# Side-chain replacements in a minibinder against a bacterial amidohydrolase

The target was a bacterial amidohydrolase, or possibly one domain of it. The site considered here comprised several helical segments and nearby loops, with a mixture of nonpolar, polar and charged residues.

Target sequence: MAFRVDAAAVPPLTLRGGNAVDSYATPPPRDPAIDTPSEGYLETHAHFALPHLDAASWRHYLPRLIAYALSRLDDPGSMVTEGLLWSLRPPDREPPRLGSLSAEQEAVVVAVLDVLAFDERSVHQDLAMQVLKEYWAPGALYRRRPPEGPG

Starting sequence of the 90-residue minibinder: MSFEGLSLQQAEEVLEFLYEEFEEMLEEIAKNTDDIDAAWEEYKEVEDLIEEFLANYPELKDKYEEIEEEHKSEKTPGVREIKRRAREAQ

Predicted complex (target, then binder):
Amino acid sequence: MAFRVDAAAVPPLTLRGGNAVDSYATPPPRDPAIDTPSEGYLETHAHFALPHLDAASWRHYLPRLIAYALSRLDDPGSMVTEGLLWSLRPPDREPPRLGSLSAEQEAVVVAVLDVLAFDERSVHQDLAMQVLKEYWAPGALYRRRPPEGPG
Amino acid sequence: MSFEGLSLQQAEEVLEFLYEEFEEMLEEIAKNTDDIDAAWEEYKEVEDLIEEFLANYPELKDKYEEIEEEHKSEKTPGVREIKRRAREAQ
Repeated sequence: MAFRVDAAAVPPLTLRGGNAVDSYATPPPRDPAIDTPSEGYLETHAHFALPHLDAASWRHYLPRLIAYALSRLDDPGSMVTEGLLWSLRPPDREPPRLGSLSAEQEAVVVAVLDVLAFDERSVHQDLAMQVLKEYWAPGALYRRRPPEGPG
Repeated sequence: MSFEGLSLQQAEEVLEFLYEEFEEMLEEIAKNTDDIDAAWEEYKEVEDLIEEFLANYPELKDKYEEIEEEHKSEKTPGVREIKRRAREAQ
């Protein structure tokens, strides 16, 4: 149940709101009639909104972004999958966004990046592999990890 | 060949994740019962992913059946209709 709590929470900033911020506008308040994260909602807002999300808002949308990416491995025009992958790139933020994931949430993200990087159908292999090497794989270039326990 | 690069533990985590996201999608679609037909294709894509994982990781079939049994509380008519159409498309 890696994302259950985050998915159930009200995000501080919606994707529609983040898209408004990207256009230098005041983000509108969340409206359940408009802000249900359907495929079309993600396609309209995610790529432009993701850079503006705080950690809690980002984690709120991660499960839908991941499901979208796995359903569209072979879609070369997927701005949603590209936006997801860019949002997983270092450097992290202050307060942390990438570092805000639980170990369970990180395990899902790593598994999804492995699919995107290595599944023969994936058209996002190069970017996903770059993201793994930058932050998520063992020995990643731009992440300091605490010492691991035994094993 | 799909999803062969995952460890069994990774595959189980992705399967559980997909099922939970799938159930949330069904609940949202059922709330907006105005156009179940239009929502059916989104539903089918996630179900196809689950079937693909289970084909590559048959040892997860028992786990998947446990997950399904735990979520048998779907009582919304719209959710039942979406699931019925999914079975008929197979």

Every structure, and every gain, loss or neutral result, was estimated by computation rather than measured. Each step altered the current lead, the best design up to that point. The first lead was the starting binder, which had no reliable placement on the target.

## Step 1: E to N at position 28

Replacing E with N at position 28, in the binder's first helix, had a negative predicted effect. A neutral amide took the place of a longer, acidic side chain, but neither design was placed well enough for contacts to explain the result.

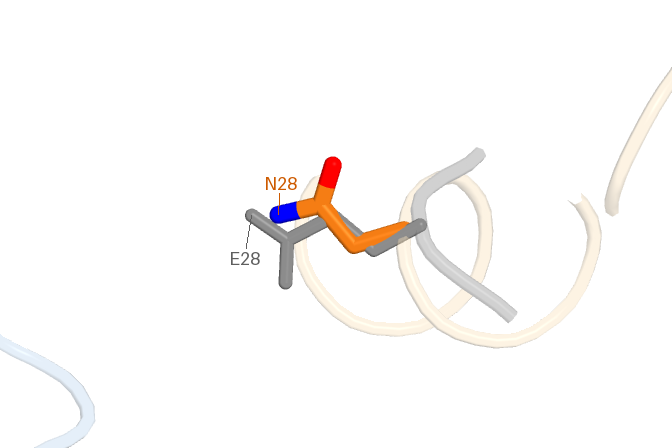
E to N at position 28, with the old binder overlaid on the new pose; close-ups show old side chains in gray, new ones in orange and target residues, when near enough, in blue. Only one of the repeated predictions is pictured each time, with dashes for its possible hydrogen bonds; the text goes by what most predictions agree on, which may be fewer bonds.

## Step 2: E to K at position 42

The variant with E to K at position 42, in the second helix, was inferior by the score and was dropped. The charge was reversed, but with both poses uncertain, no particular target contact could be blamed.

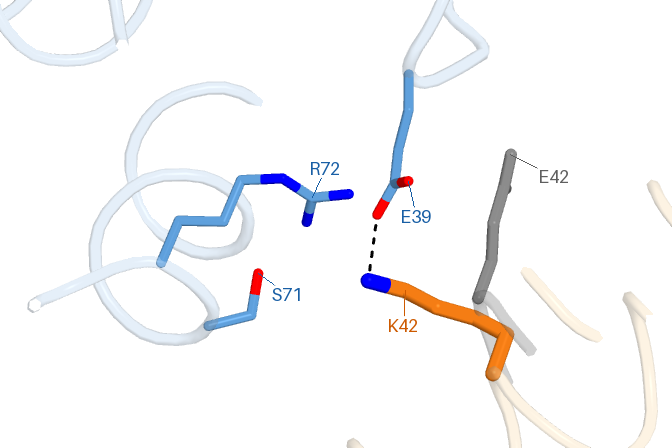
E to K at position 42, with target E39, S71 and R72.

## Step 3: E to A at position 13 and E to R at position 21

Together, E to A at position 13 and E to R at position 21 were predicted to be damaging. The pose remained unsettled, and the effects of these first-helix replacements could not be separated. The starting binder stayed the current lead.

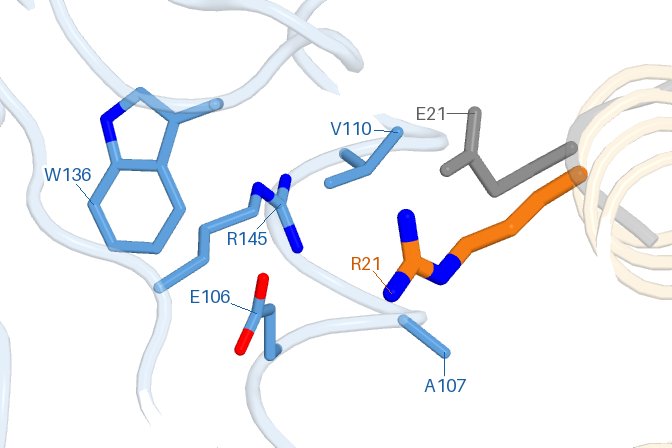
E to R at position 21, with the old binder overlaid on the new pose beside target E106, A107, V110, W136 and R145.

## Step 4: F to P at position 3

For F to P at position 3, in the binder's opening loop, the predicted effect was negative. Proline removed an aromatic ring and constrained the backbone, but no dependable pose showed whether either mattered. F was retained.

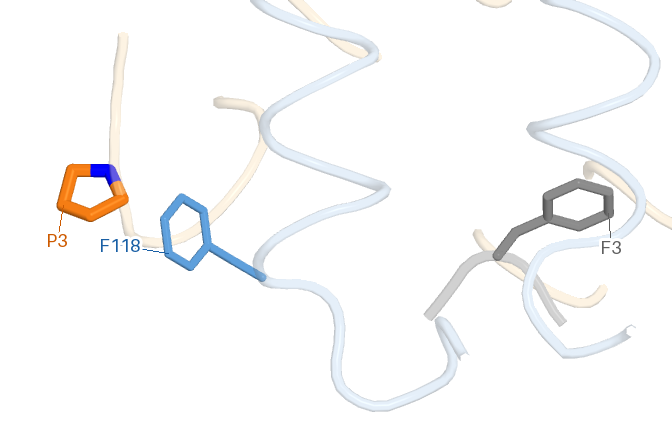
F to P at position 3, with the old binder overlaid on the new pose beside target F118.

## Step 5: E to V at position 21

E to V at position 21 was predicted to be highly advantageous and gave a new current lead. The binder now had a defined pose, in which V21 on the first helix rested against target P63. A compact hydrophobic side chain probably suited the proline ring better than charged glutamate, or the arginine tried within the pair in step 3.

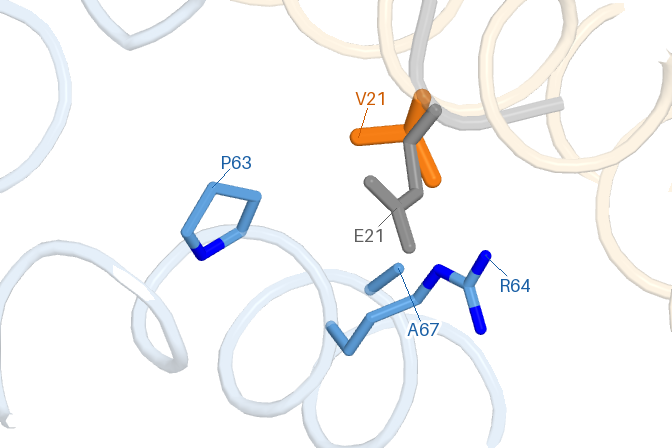
E to V at position 21, with target P63, R64 and A67.

## Step 6: F to L at position 53

The predicted effect of F to L at position 53 was positive, and the replacement was carried forward. Neither side chain at this second-helix position made sustained contact with the target, so the contacts left the gain unexplained.

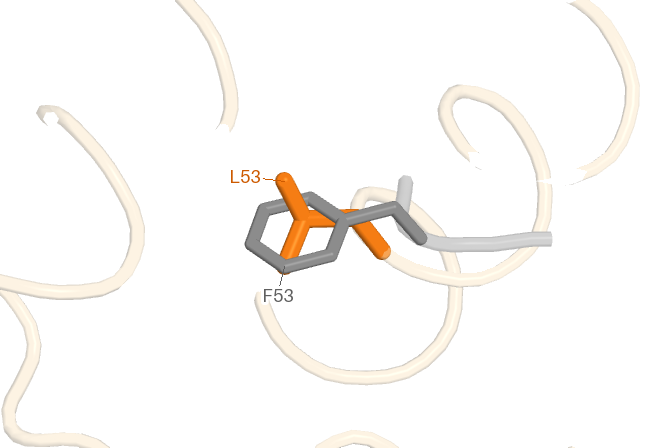
F to L at position 53, with no target residue near enough to draw.

## Step 7: Q to R at position 10 and F to H at position 17

Combining Q to R at position 10 with F to H at position 17 gave a design far inferior by the score, which was discarded. In the current lead's first helix, Q10 lay against target A111 and hydrogen-bonded to D114, while F17 nestled among target M1, F3, P63, I66 and V108. The variant could no longer be placed reliably. Histidine probably fitted that hydrophobic patch poorly, although the longer arginine may also have contributed.

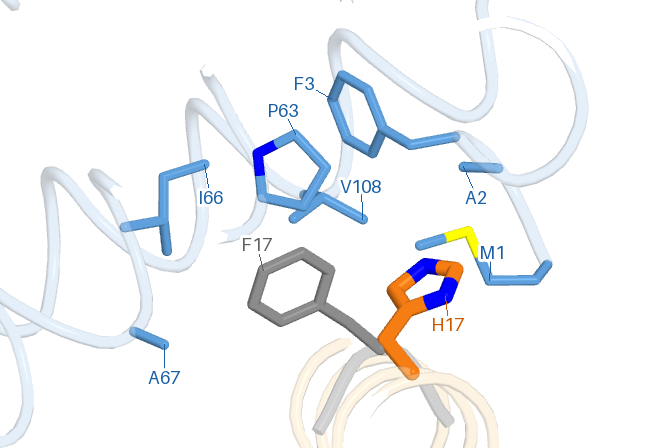
F to H at position 17, with the variant overlaid on the earlier pose among target residues including M1, F3, P63, I66 and V108.

## Step 8: S to D at position 2 and E to H at position 20

S to D at position 2 with E to H at position 20 was predicted to be severely damaging and was not kept. Binder S2, in the opening loop, had grazed target D119, and first-helix E20 had leaned on target M1. Afterwards the pose was uncertain. Repulsion between the new aspartate and target D119, loss of the E20 contact, or both could have been responsible.

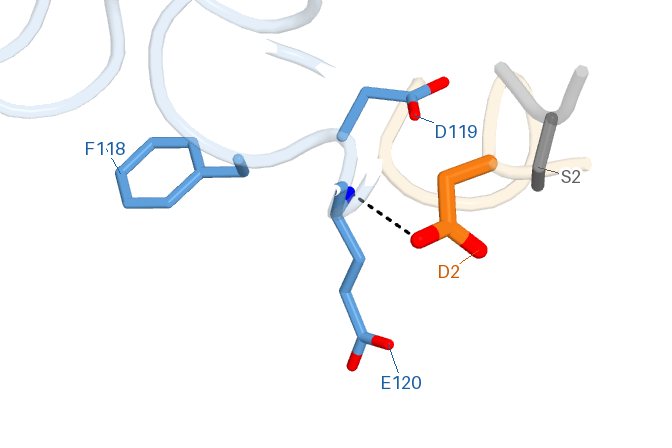
S to D at position 2, with target F118, D119 and E120.

## Step 9: L to V at position 6 and E to Q at position 45

Pairing L to V at position 6 with E to Q at position 45 had a strongly negative predicted effect, and neither was retained. In the binder's loop, V6 preserved leucine's contacts with target A111 and V115 and added D114. In the second helix, Q45 hydrogen-bonded to target E39, relieving a close approach of like charges but giving up E45's salt bridge to target R72. That bridge may have outweighed the repulsion, though the shorter valine could also have been costly.

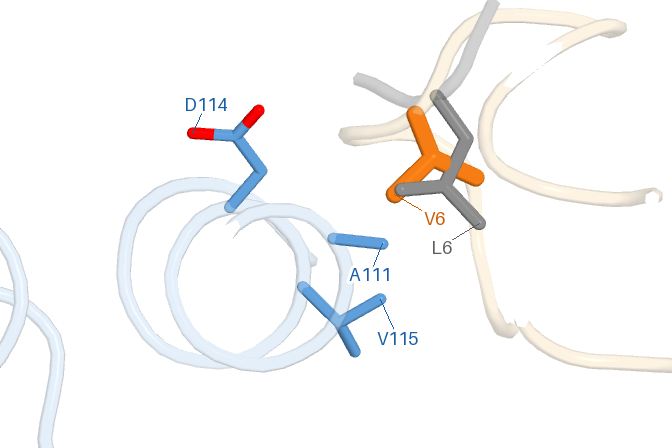
L to V at position 6, with target A111, D114 and V115.

## Step 10: E to L at position 23

By the score, E to L at position 23 was far inferior to the current lead, which stood. Neither residue at this first-helix position steadily engaged the target, but nearby binder M25 lost its contact with target R64, suggesting an indirect effect.

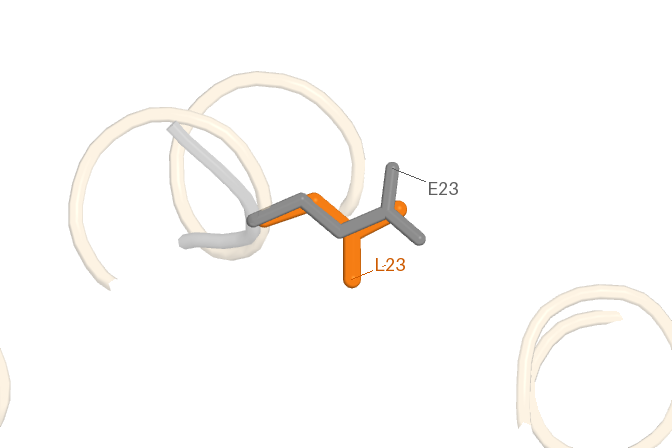
E to L at position 23, with no target residue in drawing range.

## Step 11: Y to N at position 57

Y to N at position 57 was predicted to be tolerated, but it did not displace the current lead. This loop position had no lasting target contact before or after, consistent with the neutral result. A like-charge approach between binder E4 and target E120 disappeared without evident benefit.

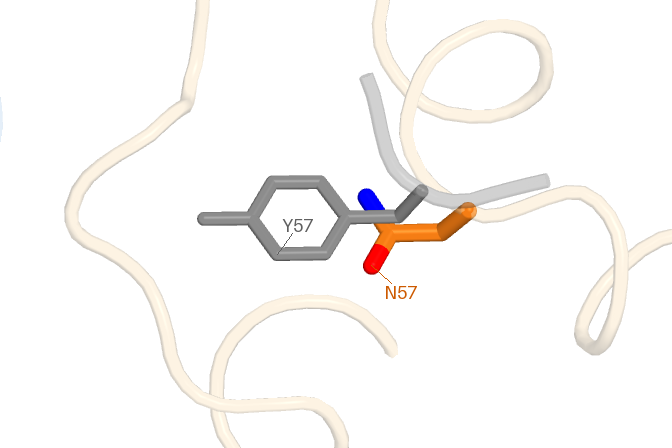
Y to N at position 57, with no target residue close enough to show.

## Step 12: E to A at position 13 and E to L at position 23

E to A at position 13 combined with E to L at position 23 was predicted to be advantageous, and both entered the current lead. Binder E13 had brushed target A107 and V108, whereas A13 brushed only V108, and L23 now lightly touched target M1. Elsewhere, binder H71 came against target M1, and binder E74 formed a salt bridge with target R4.

Because L23 alone had fared badly on the same lead in step 10, A13 made the difference in its presence, perhaps by removing a charge beside a nonpolar surface. A13 was never tried alone.

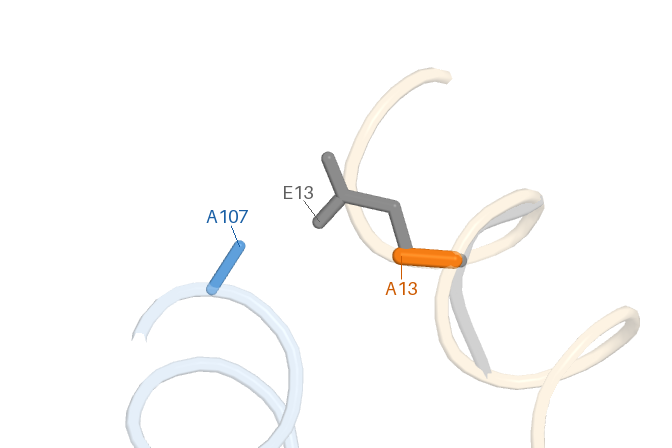
E to A at position 13, with target A107.

## Step 13: D to E at position 62

The predicted effect of D to E at position 62 was neutral, leaving the current lead unchanged. This third-helix replacement lengthened the side chain while conserving its charge, and neither version had a persistent target partner.

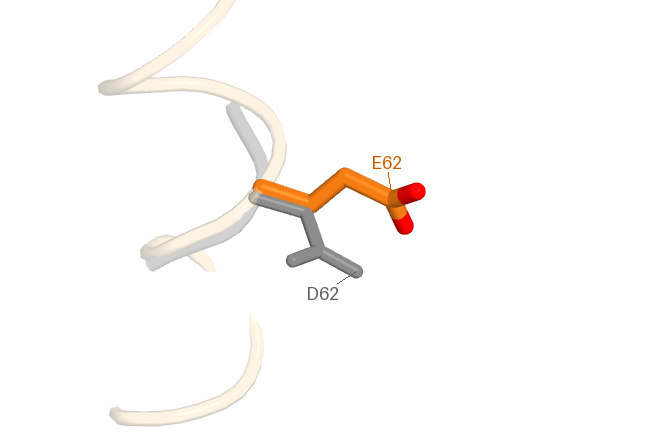
D to E at position 62, with no target residue near enough to appear.

## Step 14: Q to E at position 10

Changing Q to E at position 10 was predicted to be very damaging, so Q stayed. Contact with target A111 survived, but the hydrogen bond to target D114 gave way to two neighbouring negative charges. Binder E74 also lost its bridge to target R4. Since the side chains are nearly the same size, the likely cause was exchanging a neutral hydrogen-bond donor for an acid.

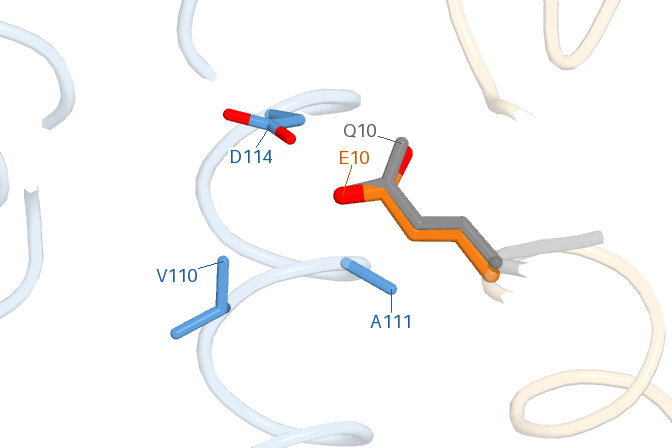
Q to E at position 10, with target V110, A111 and D114.

## Step 15: E to Q at position 42

E to Q at position 42 had a large negative predicted effect and was rejected. Binder E42 had fitted against target S38 and E39 and hydrogen-bonded to the E39 backbone, despite their like charges. With glutamine, the binder lost its reliable placement. The carboxylate may have been the better acceptor for that backbone bond.

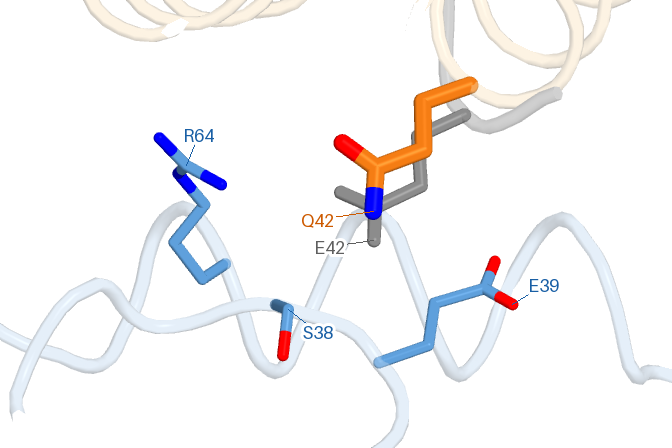
E to Q at position 42, with target S38, E39 and R64.

## Step 16: F to Q at position 22

With F to Q at position 22, the design was superior by the score and became the current lead. Neither residue at this first-helix position held a target contact. However, binder E24 now met target R64, binder E28 met target T36, and binder E42 gained a salt bridge to target R64, while binder E74 lost its bridge to target R4. The benefit plausibly came from a small adjustment in how the helices sat on the target.

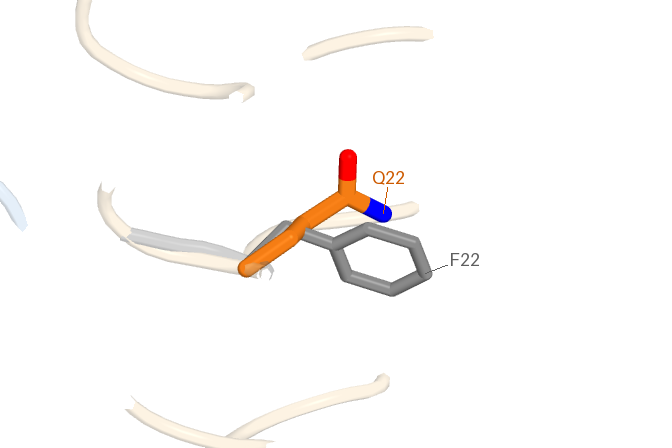
F to Q at position 22, with no target residue close enough to include.

## Step 17: V to A at position 21 and E to H at position 42

V to A at position 21 together with E to H at position 42 was predicted to be highly damaging and was not adopted. Where binder V21 had rested on target P63, A21 only skimmed target A67. Binder H42 lay against target S71 and R72, hydrogen-bonding to the latter, in place of glutamate's contacts with S38, E39 and R64.

The pose also shifted. Binder L6 lost target V115, and binder Q10 left target A111 and D114 for A107. Binder F3 gained a backbone hydrogen bond to target D114, and binder V14 met target A111. These new contacts apparently failed to compensate, though the loss could not be assigned to either replacement alone.

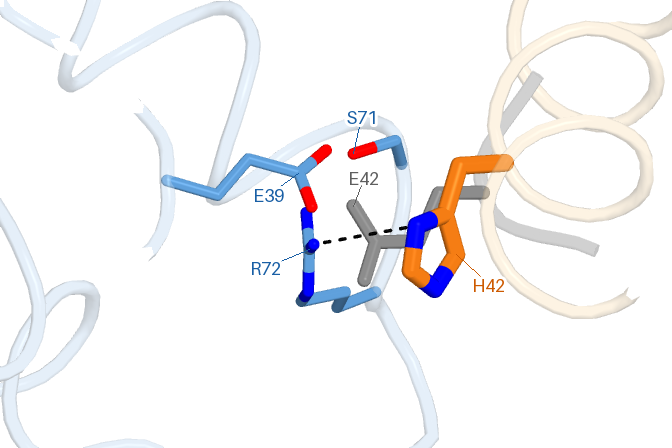
E to H at position 42, with the old binder overlaid on the new pose beside target E39, S71 and R72.

## The resulting design and the target's preferences

The best design was that of step 16, which was far superior to the start by the score and had a confidently predicted interface. It carried E to A at position 13, E to V at position 21, F to Q at position 22, E to L at position 23 and F to L at position 53.

Final sequence: MSFEGLSLQQAEAVLEFLYEVQLEMLEEIAKNTDDIDAAWEEYKEVEDLIEELLANYPELKDKYEEIEEEHKSEKTPGVREIKRRAREAQ

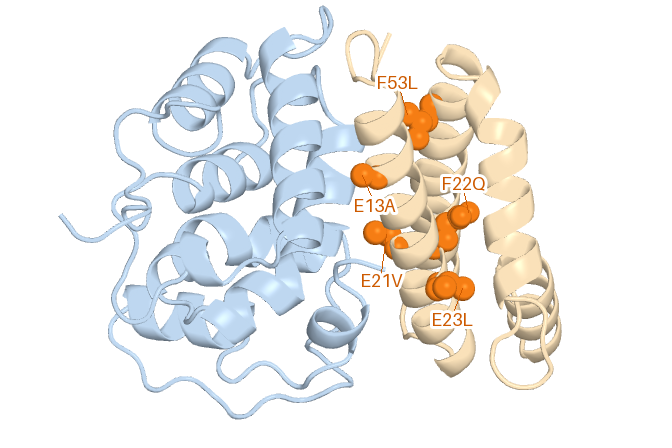
The whole final complex, with the target in pale blue, the binder in pale orange and side chains differing from the start as orange spheres.

The predictions favored a hydrophobic centre, with a compact nonpolar residue at binder position 21 against target P63 and an aromatic ring at position 17 among target F3, P63, I66 and V108. Binder F3 and L6 extended this packing to target V115, and binder L49 covered target L70.

Around that centre, they favored a neutral hydrogen-bond donor at position 10, facing target D114, and glutamate at position 42, reaching the target's E39 backbone and R64. Other binder acids paired with target arginines in the final model: E20 with R4, E24 and E28 with R64, E45 with R72, and E52 with R121, which also hydrogen-bonded to binder S2. Among these interface positions, single replacements gave the clearest support for V21, Q10 and E42.

The predictions disfavored charge at position 21, an acid at position 10, and neutralizing or reversing the charge at position 42. Paired replacements also cautioned, less decisively, against a polar residue at 17, smaller side chains at 6 and 21, and removing the acids at 20 and 45. Away from the main contacts, they favored Q22 and L53, but L23 only in the company of A13.